# Designing a minibinder for a mycobacterial DUF433 protein

The target is a DUF433 domain-containing protein from Mycobacterium. The site addressed here consists mostly of loops, where nonpolar side chains lie among charged ones and exposed backbone, and it extends to the C-terminal end of the sequence shown.

Target sequence: MVERAQLGTDERGEKYVAELAVDADFPDIVVNPRRYSGQPTFAGRRLSVETIAGMVTAGEREEDLAADYGLSIAQVREAVGYVAKHGRAA

The binder has 88 residues and meets this site with its first two helices and the long loop between them.

Starting design: SNLSPEAQRIFDTIVRIHEVAREFRAALANDDLPEEPEPITPESAANFLKYAAIGFTSDVKSFREVLVAEKGEEEADRIMGEFFELLQ

Folding the sequences together gives this model.
Amino acid sequence: MVERAQLGTDERGEKYVAELAVDADFPDIVVNPRRYSGQPTFAGRRLSVETIAGMVTAGEREEDLAADYGLSIAQVREAVGYVAKHGRAA
Amino acid sequence: SNLSPEAQRIFDTIVRIHEVAREFRAALANDDLPEEPEPITPESAANFLKYAAIGFTSDVKSFREVLVAEKGEEEADRIMGEFFELLQ
């Protein structure tokens, strides 16, 4: 749907709130220029994708991270997959 | 159009990234962005556009791969050509 919601405004001329899912493979990973300096986070959160992926790479268990941060296992795996695909952590 | 649901979803994502990035750039150039307690800074704008571009490029590659799998290389390349013309 191509509404004017792209800047967080549309028919109401409202404030910009761009939370943009940028990779079709990882629908829960978004960027928002008003959150975490425009770096990738989980949707609706200020929780860094690179931070979670880095913890898994450092040997933290996915199940523990999911429980500790209120994420699903799928979301933790999305973070790992996203960073592996785009090379941010390396 | 004749895209499969998977191809359509990827297509929609690419188009949305393209349109949002274009409108955001235009808003930056015209100083036409709303103000909030957490303002958009040159760094956060640059990061937003950087990650949007990374995702755009990746989604374009995935879109082609899906089209090749579904329709073969010749038809996929034809559709990709039409797609890039659409984005101009």

Every structure and effect described here is a prediction, and none rests on measurement. Each mutant is made from the working design, the best sequence up to that point, and is compared with it.

## The helix faces

F24V, in the binder's first helix, lowers computed binding and is dropped. F24 rests against target L7 and P33, whereas the valine mutant cannot be placed on the target with confidence. Valine is also nonpolar, but it is probably too short to cover the surface that the ring reaches.

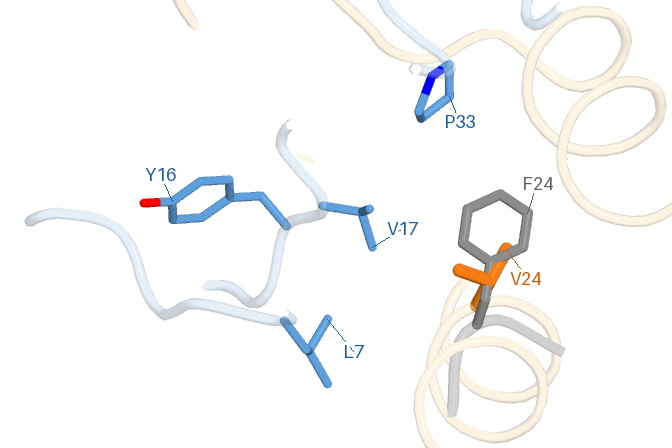
Binder substitution F24V, with the old side chain in gray, the new one in orange, and target L7, Y16, V17 and P33 in blue. Dashes in these pictures mark polar contacts in a single prediction; the text goes by what most predictions agree on, which may be fewer bonds.

E35D and S58V together give a far better predicted binder, and both enter the working design. Loop position 35 has no lasting contact with the target as either acid. In the second helix, S58 hydrogen bonds to target K85, while V58 lies against target D23. Some contacts elsewhere disappear, including that of binder I54 with target H86. These changes do not readily explain so large a gain, and neither substitution can take the credit alone.

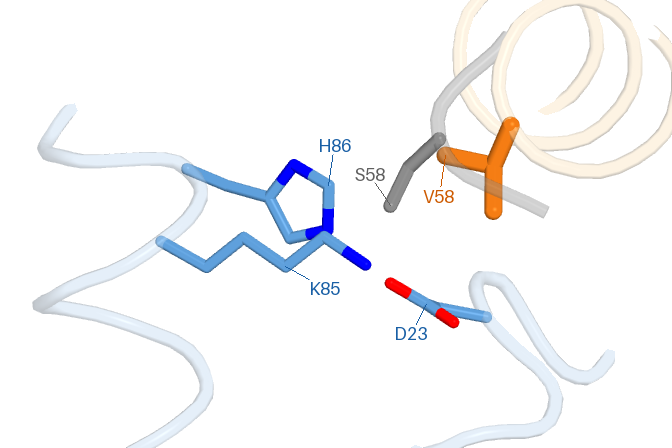
Binder substitution S58V with target D23, K85 and H86.

With F48L, predicted affinity is much lower, so phenylalanine stays. From the second helix, F48 sits in a nonpolar patch formed by target V17, L20, V31 and P33. The leucine mutant has no reliable bound arrangement, which suggests that this patch needs the size and flat shape of the ring as well as its hydrophobicity.

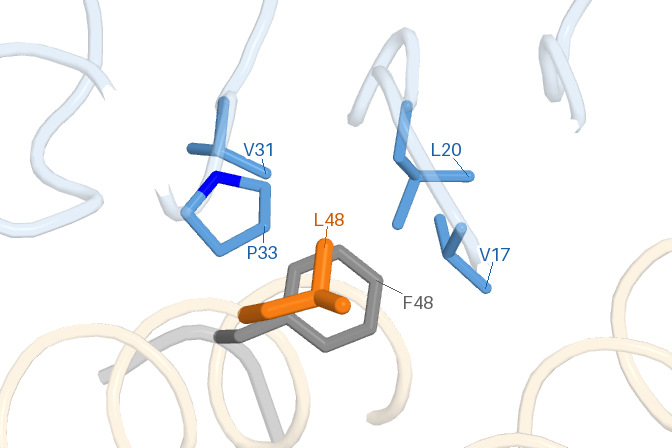
Binder substitution F48L among target V17, L20, V31 and P33.

D59Y, farther along the same helix, makes a poorer predicted binder and is set aside. In the working design, D59 forms a salt bridge with target R4. Tyrosine instead lies against target D23 and hydrogen bonds to it and to the backbone of target A24, while binder E38 loses its salt bridge with target R46. The new hydrogen bonds may not repay the lost charge pairs and the cost of fitting a bulky ring.

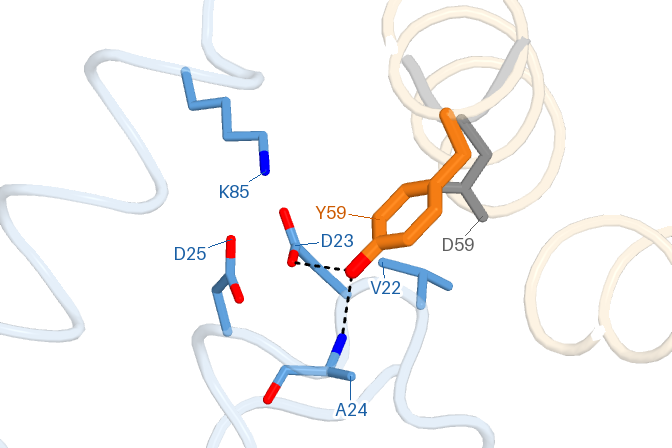
Binder substitution D59Y near target V22, D23, A24 and K85, with the old binder laid onto the new pose.

## The connecting loop and the adjoining helix

The loop substitution I40R sends computed binding sharply down and is discarded. I40 nestles against target P33 and R34, and with arginine no dependable complex emerges. A likely reason is that the substitution removes a compact nonpolar contact and brings a positive charge next to target R34.

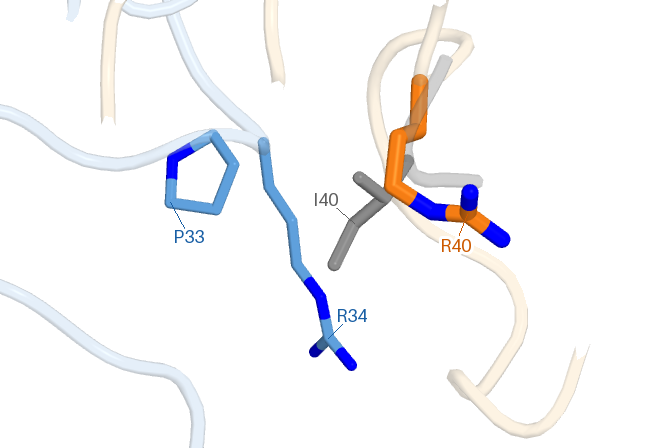
Binder substitution I40R beside target P33 and R34.

N47T, in the second helix, yields a far poorer predicted binder, so N47 remains. The asparagine hydrogen bonds to the backbone of target S37 and touches target G38. Threonine contacts target G38 and Q39 but lacks that bond, and the backbone bond from binder P34 to target R34 also goes. The shorter, branched side chain probably cannot put a polar group where the target backbone needs it.

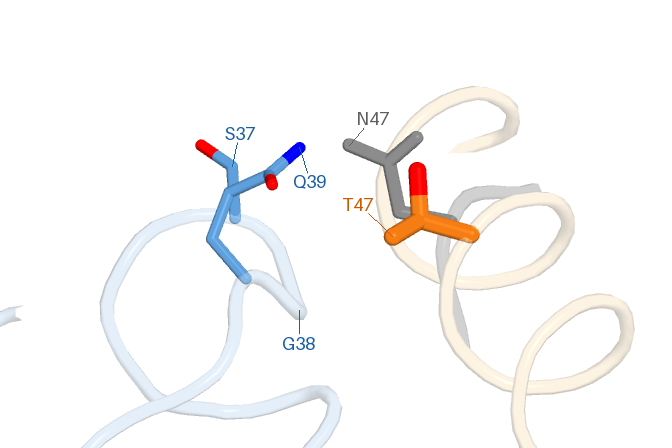
Binder substitution N47T with target S37, G38 and Q39.

When R9W is paired with E38Q, predicted affinity falls steeply, and neither is kept. Position 9, in the first helix, has no persistent target contact before or after. In the loop, Q38 retains the backbone hydrogen bond to target R34 but loses the salt bridge that E38 makes with target R46. That lost charge pair is a plausible cause, although the tryptophan may also contribute.

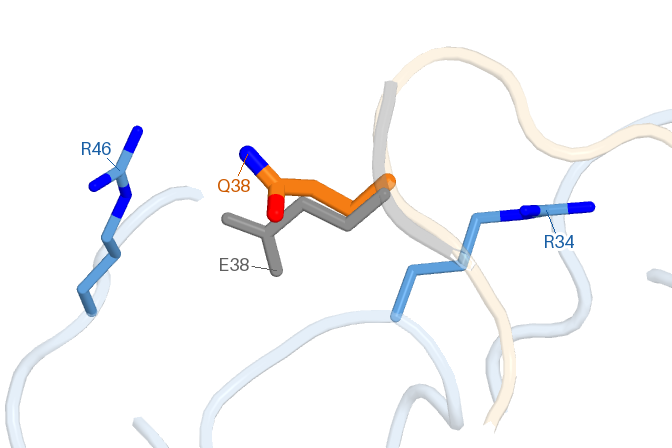
Binder substitution E38Q with target R34 and R46.

The mutant carrying L33P and Y51F shows a large drop in computed binding and is not taken forward. Binder L33 only grazes target Y16 and R34, while binder Y51 lies against target V22, V31 and P40 and hydrogen bonds to target Q39. The mutant's placement is uncertain. Phenylalanine lacks the hydroxyl for that bond, and proline restricts the loop's backbone, so either substitution could be responsible.

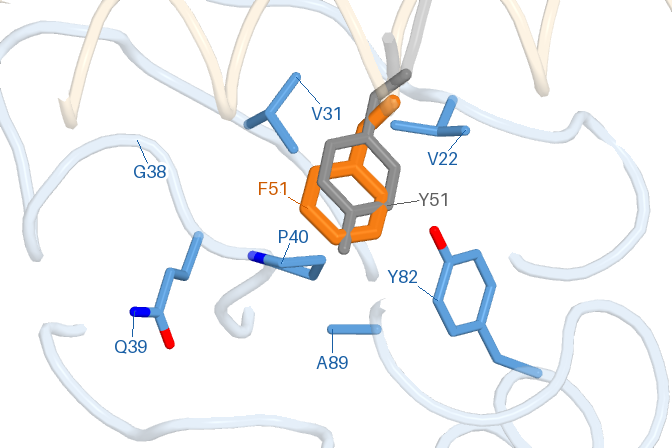
Binder substitution Y51F with nearby target residues, including V22, V31, Q39 and P40.

## The first helix and the loop's contacts

R9N raises predicted affinity and joins the working design. R9 has no regular partner on the target, and N9 only brushes target A24. The new contacts appear elsewhere: binder E38 against target R34, binder N47 against target Q39, and binder I54 against target H86. The benefit may therefore be indirect, through a small change in how the binder sits.

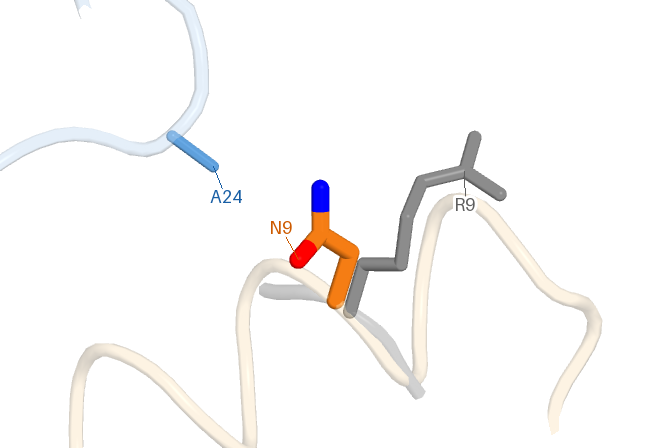
Binder substitution R9N near target A24, with the old binder laid onto the new pose.

Computed binding goes down with E36G, and the glutamate is retained. Either residue makes only glancing contact with target R34, yet the binder shifts. Its first helix gains contacts with target E3 and R4, while binder R16 and V20 leave target L20 and binder I17 leaves target V22. Glycine allows more backbone freedom and may loosen a loop that helps position this helix.

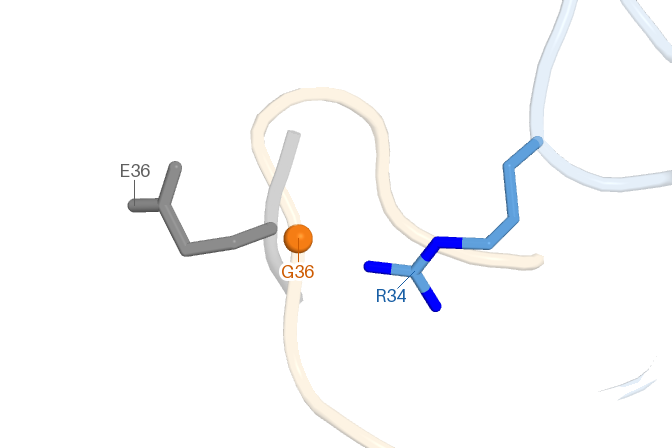
Binder substitution E36G beside target R34.

Combining E19Q with I40M produces a much poorer predicted binder, leaving the working design unchanged. Binder E19 hydrogen bonds to target Q6, and binder I40 sits against target P33 and R34, but the mutant gives no trustworthy pose. Together with I40R, this hints that isoleucine's branched shape matters, though the effect of E19Q cannot be separated out.

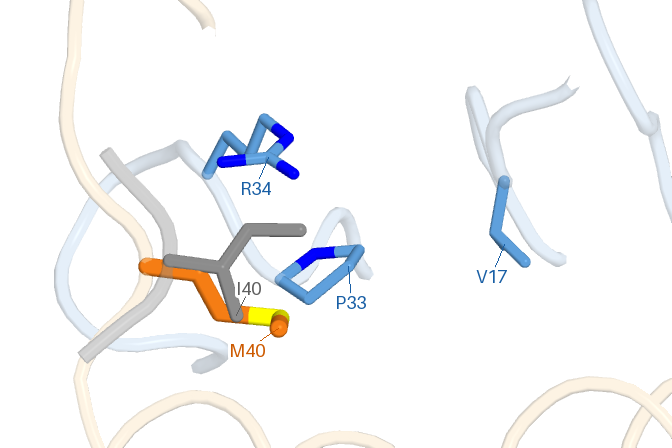
Binder substitution I40M with target V17, P33 and R34.

For P34D, predicted affinity is far lower, and proline stays. The backbone of binder P34 hydrogen bonds to target R34, whereas aspartate merely skims target K15 and R34. The second helix gains contacts around target V22 and D23, but the first loses contacts with target L20 and V22. An acid might seem well suited to basic neighbours, yet proline's rigidity appears to be worth more here.

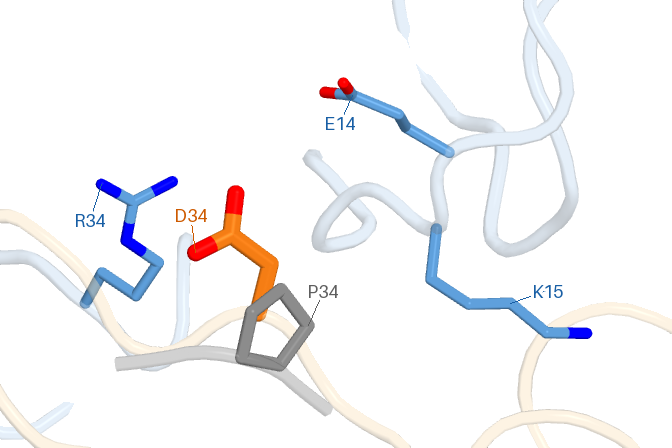
Binder substitution P34D near target E14, K15 and R34.

## The nonpolar patch and its charged borders

E23V with F48Y takes computed binding down a long way, and the pair is rejected. Binder E23 touches target L7, and binder F48 is surrounded by target V17, L20, V31, N32 and P33. No convincing complex is modelled for the mutant. Burying a tyrosine hydroxyl in this largely nonpolar patch could be costly, in keeping with the sensitivity seen for F48L, but E23V may share the blame.

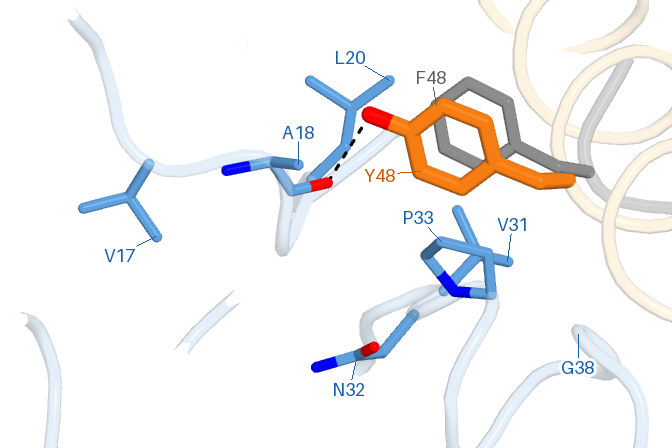
Binder substitution F48Y among target residues including V17, L20, V31, N32 and P33.

The E38R mutant is a far poorer predicted binder and is not kept. The backbone hydrogen bond to target R34 survives, but the salt bridge with target R46 gives way to neighbouring positive charges. The binder shifts, and its first helix again loses contacts with target L20 and V22. Because this substitution is made alone, it strengthens the inference from E38Q that the position needs a negative charge.

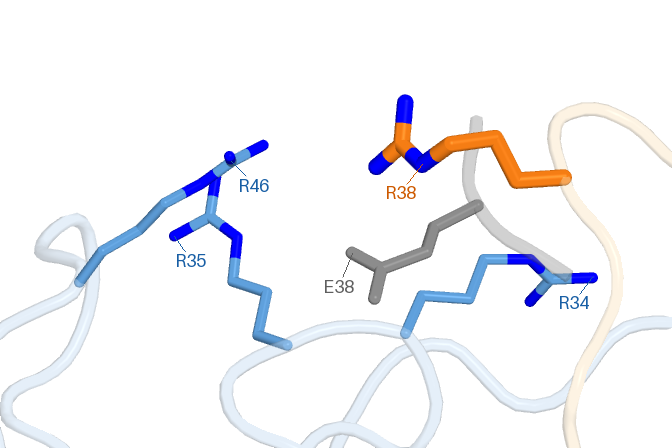
Binder substitution E38R with target R34, R35 and R46.

With D59N, computed binding goes up, and the substitution is carried forward. In the current working design, D59 lies close to the like charge of target D23. Asparagine removes that repulsion at nearly the same size and hydrogen bonds to the backbone of target V22, while binder P34 gains contact with target K15. Tyrosine is also neutral, but it is much larger and replaces D59 in a design where the acid has a salt bridge. Both size and context probably matter.

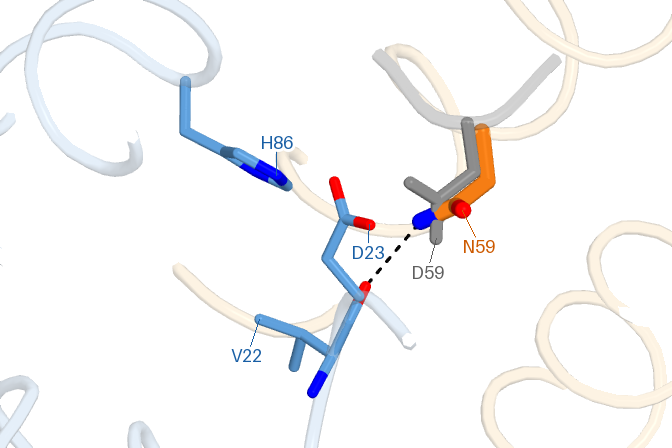
Binder substitution D59N near target V22, D23 and H86.

E19D and V58S together leave predicted affinity about the same, and neither is adopted. Binder E19 has no stable contact in this working design, while D19 touches target A5. Binder V58 rests against target K85 and H86, and serine exchanges that packing for a hydrogen bond to K85. The two interactions may be comparable, or the substitutions may offset each other. Either way, the result cautions against crediting valine alone for the earlier gain.

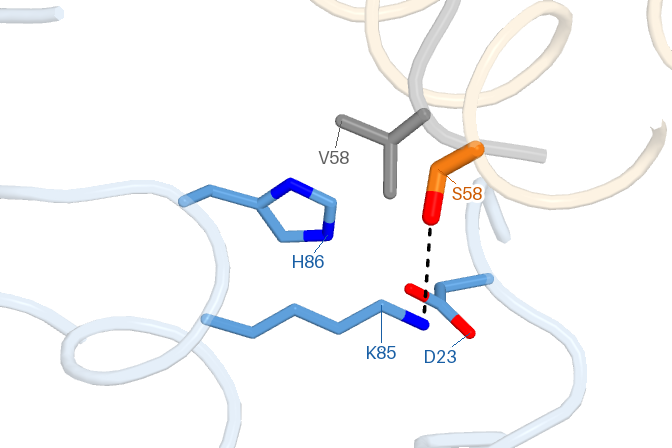
Binder substitution V58S with target D23, K85 and H86.

## The whole interface

The best design carries R9N, E35D, S58V and D59N. It is a far better predicted binder than the start, and its interface is modelled with confidence.

Final design: SNLSPEAQNIFDTIVRIHEVAREFRAALANDDLPDEPEPITPESAANFLKYAAIGFTVNVKSFREVLVAEKGEEEADRIMGEFFELLQ

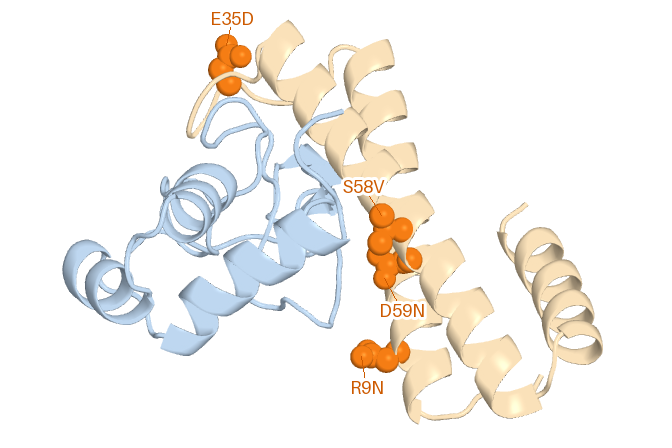
The final complex, with the target in pale blue, the binder in pale orange, and side chains that differ from the start as orange spheres.

The predictions favor a nonpolar centre with closely matched shapes: binder F48 against target L20, V31 and P33, binder F24 against target L7 and P33, and binder I40 against target P33 and R34. Binder I17 and V20 add contact with target L20, and binder Y51 covers target V31 and P40, although their individual contributions are not isolated.

Around this centre, they favor an acid at binder position 38 to pair with target R46, and small neutral amides at positions 47 and 59 to hydrogen bond with the target backbone. Binder position 34 appears to need proline, while position 58 seems to accept valine or serine. They argue against smaller side chains at binder positions 24 and 48, positive charge at 38 or 40, a bulky ring at 59, and substitutions likely to loosen the connecting loop.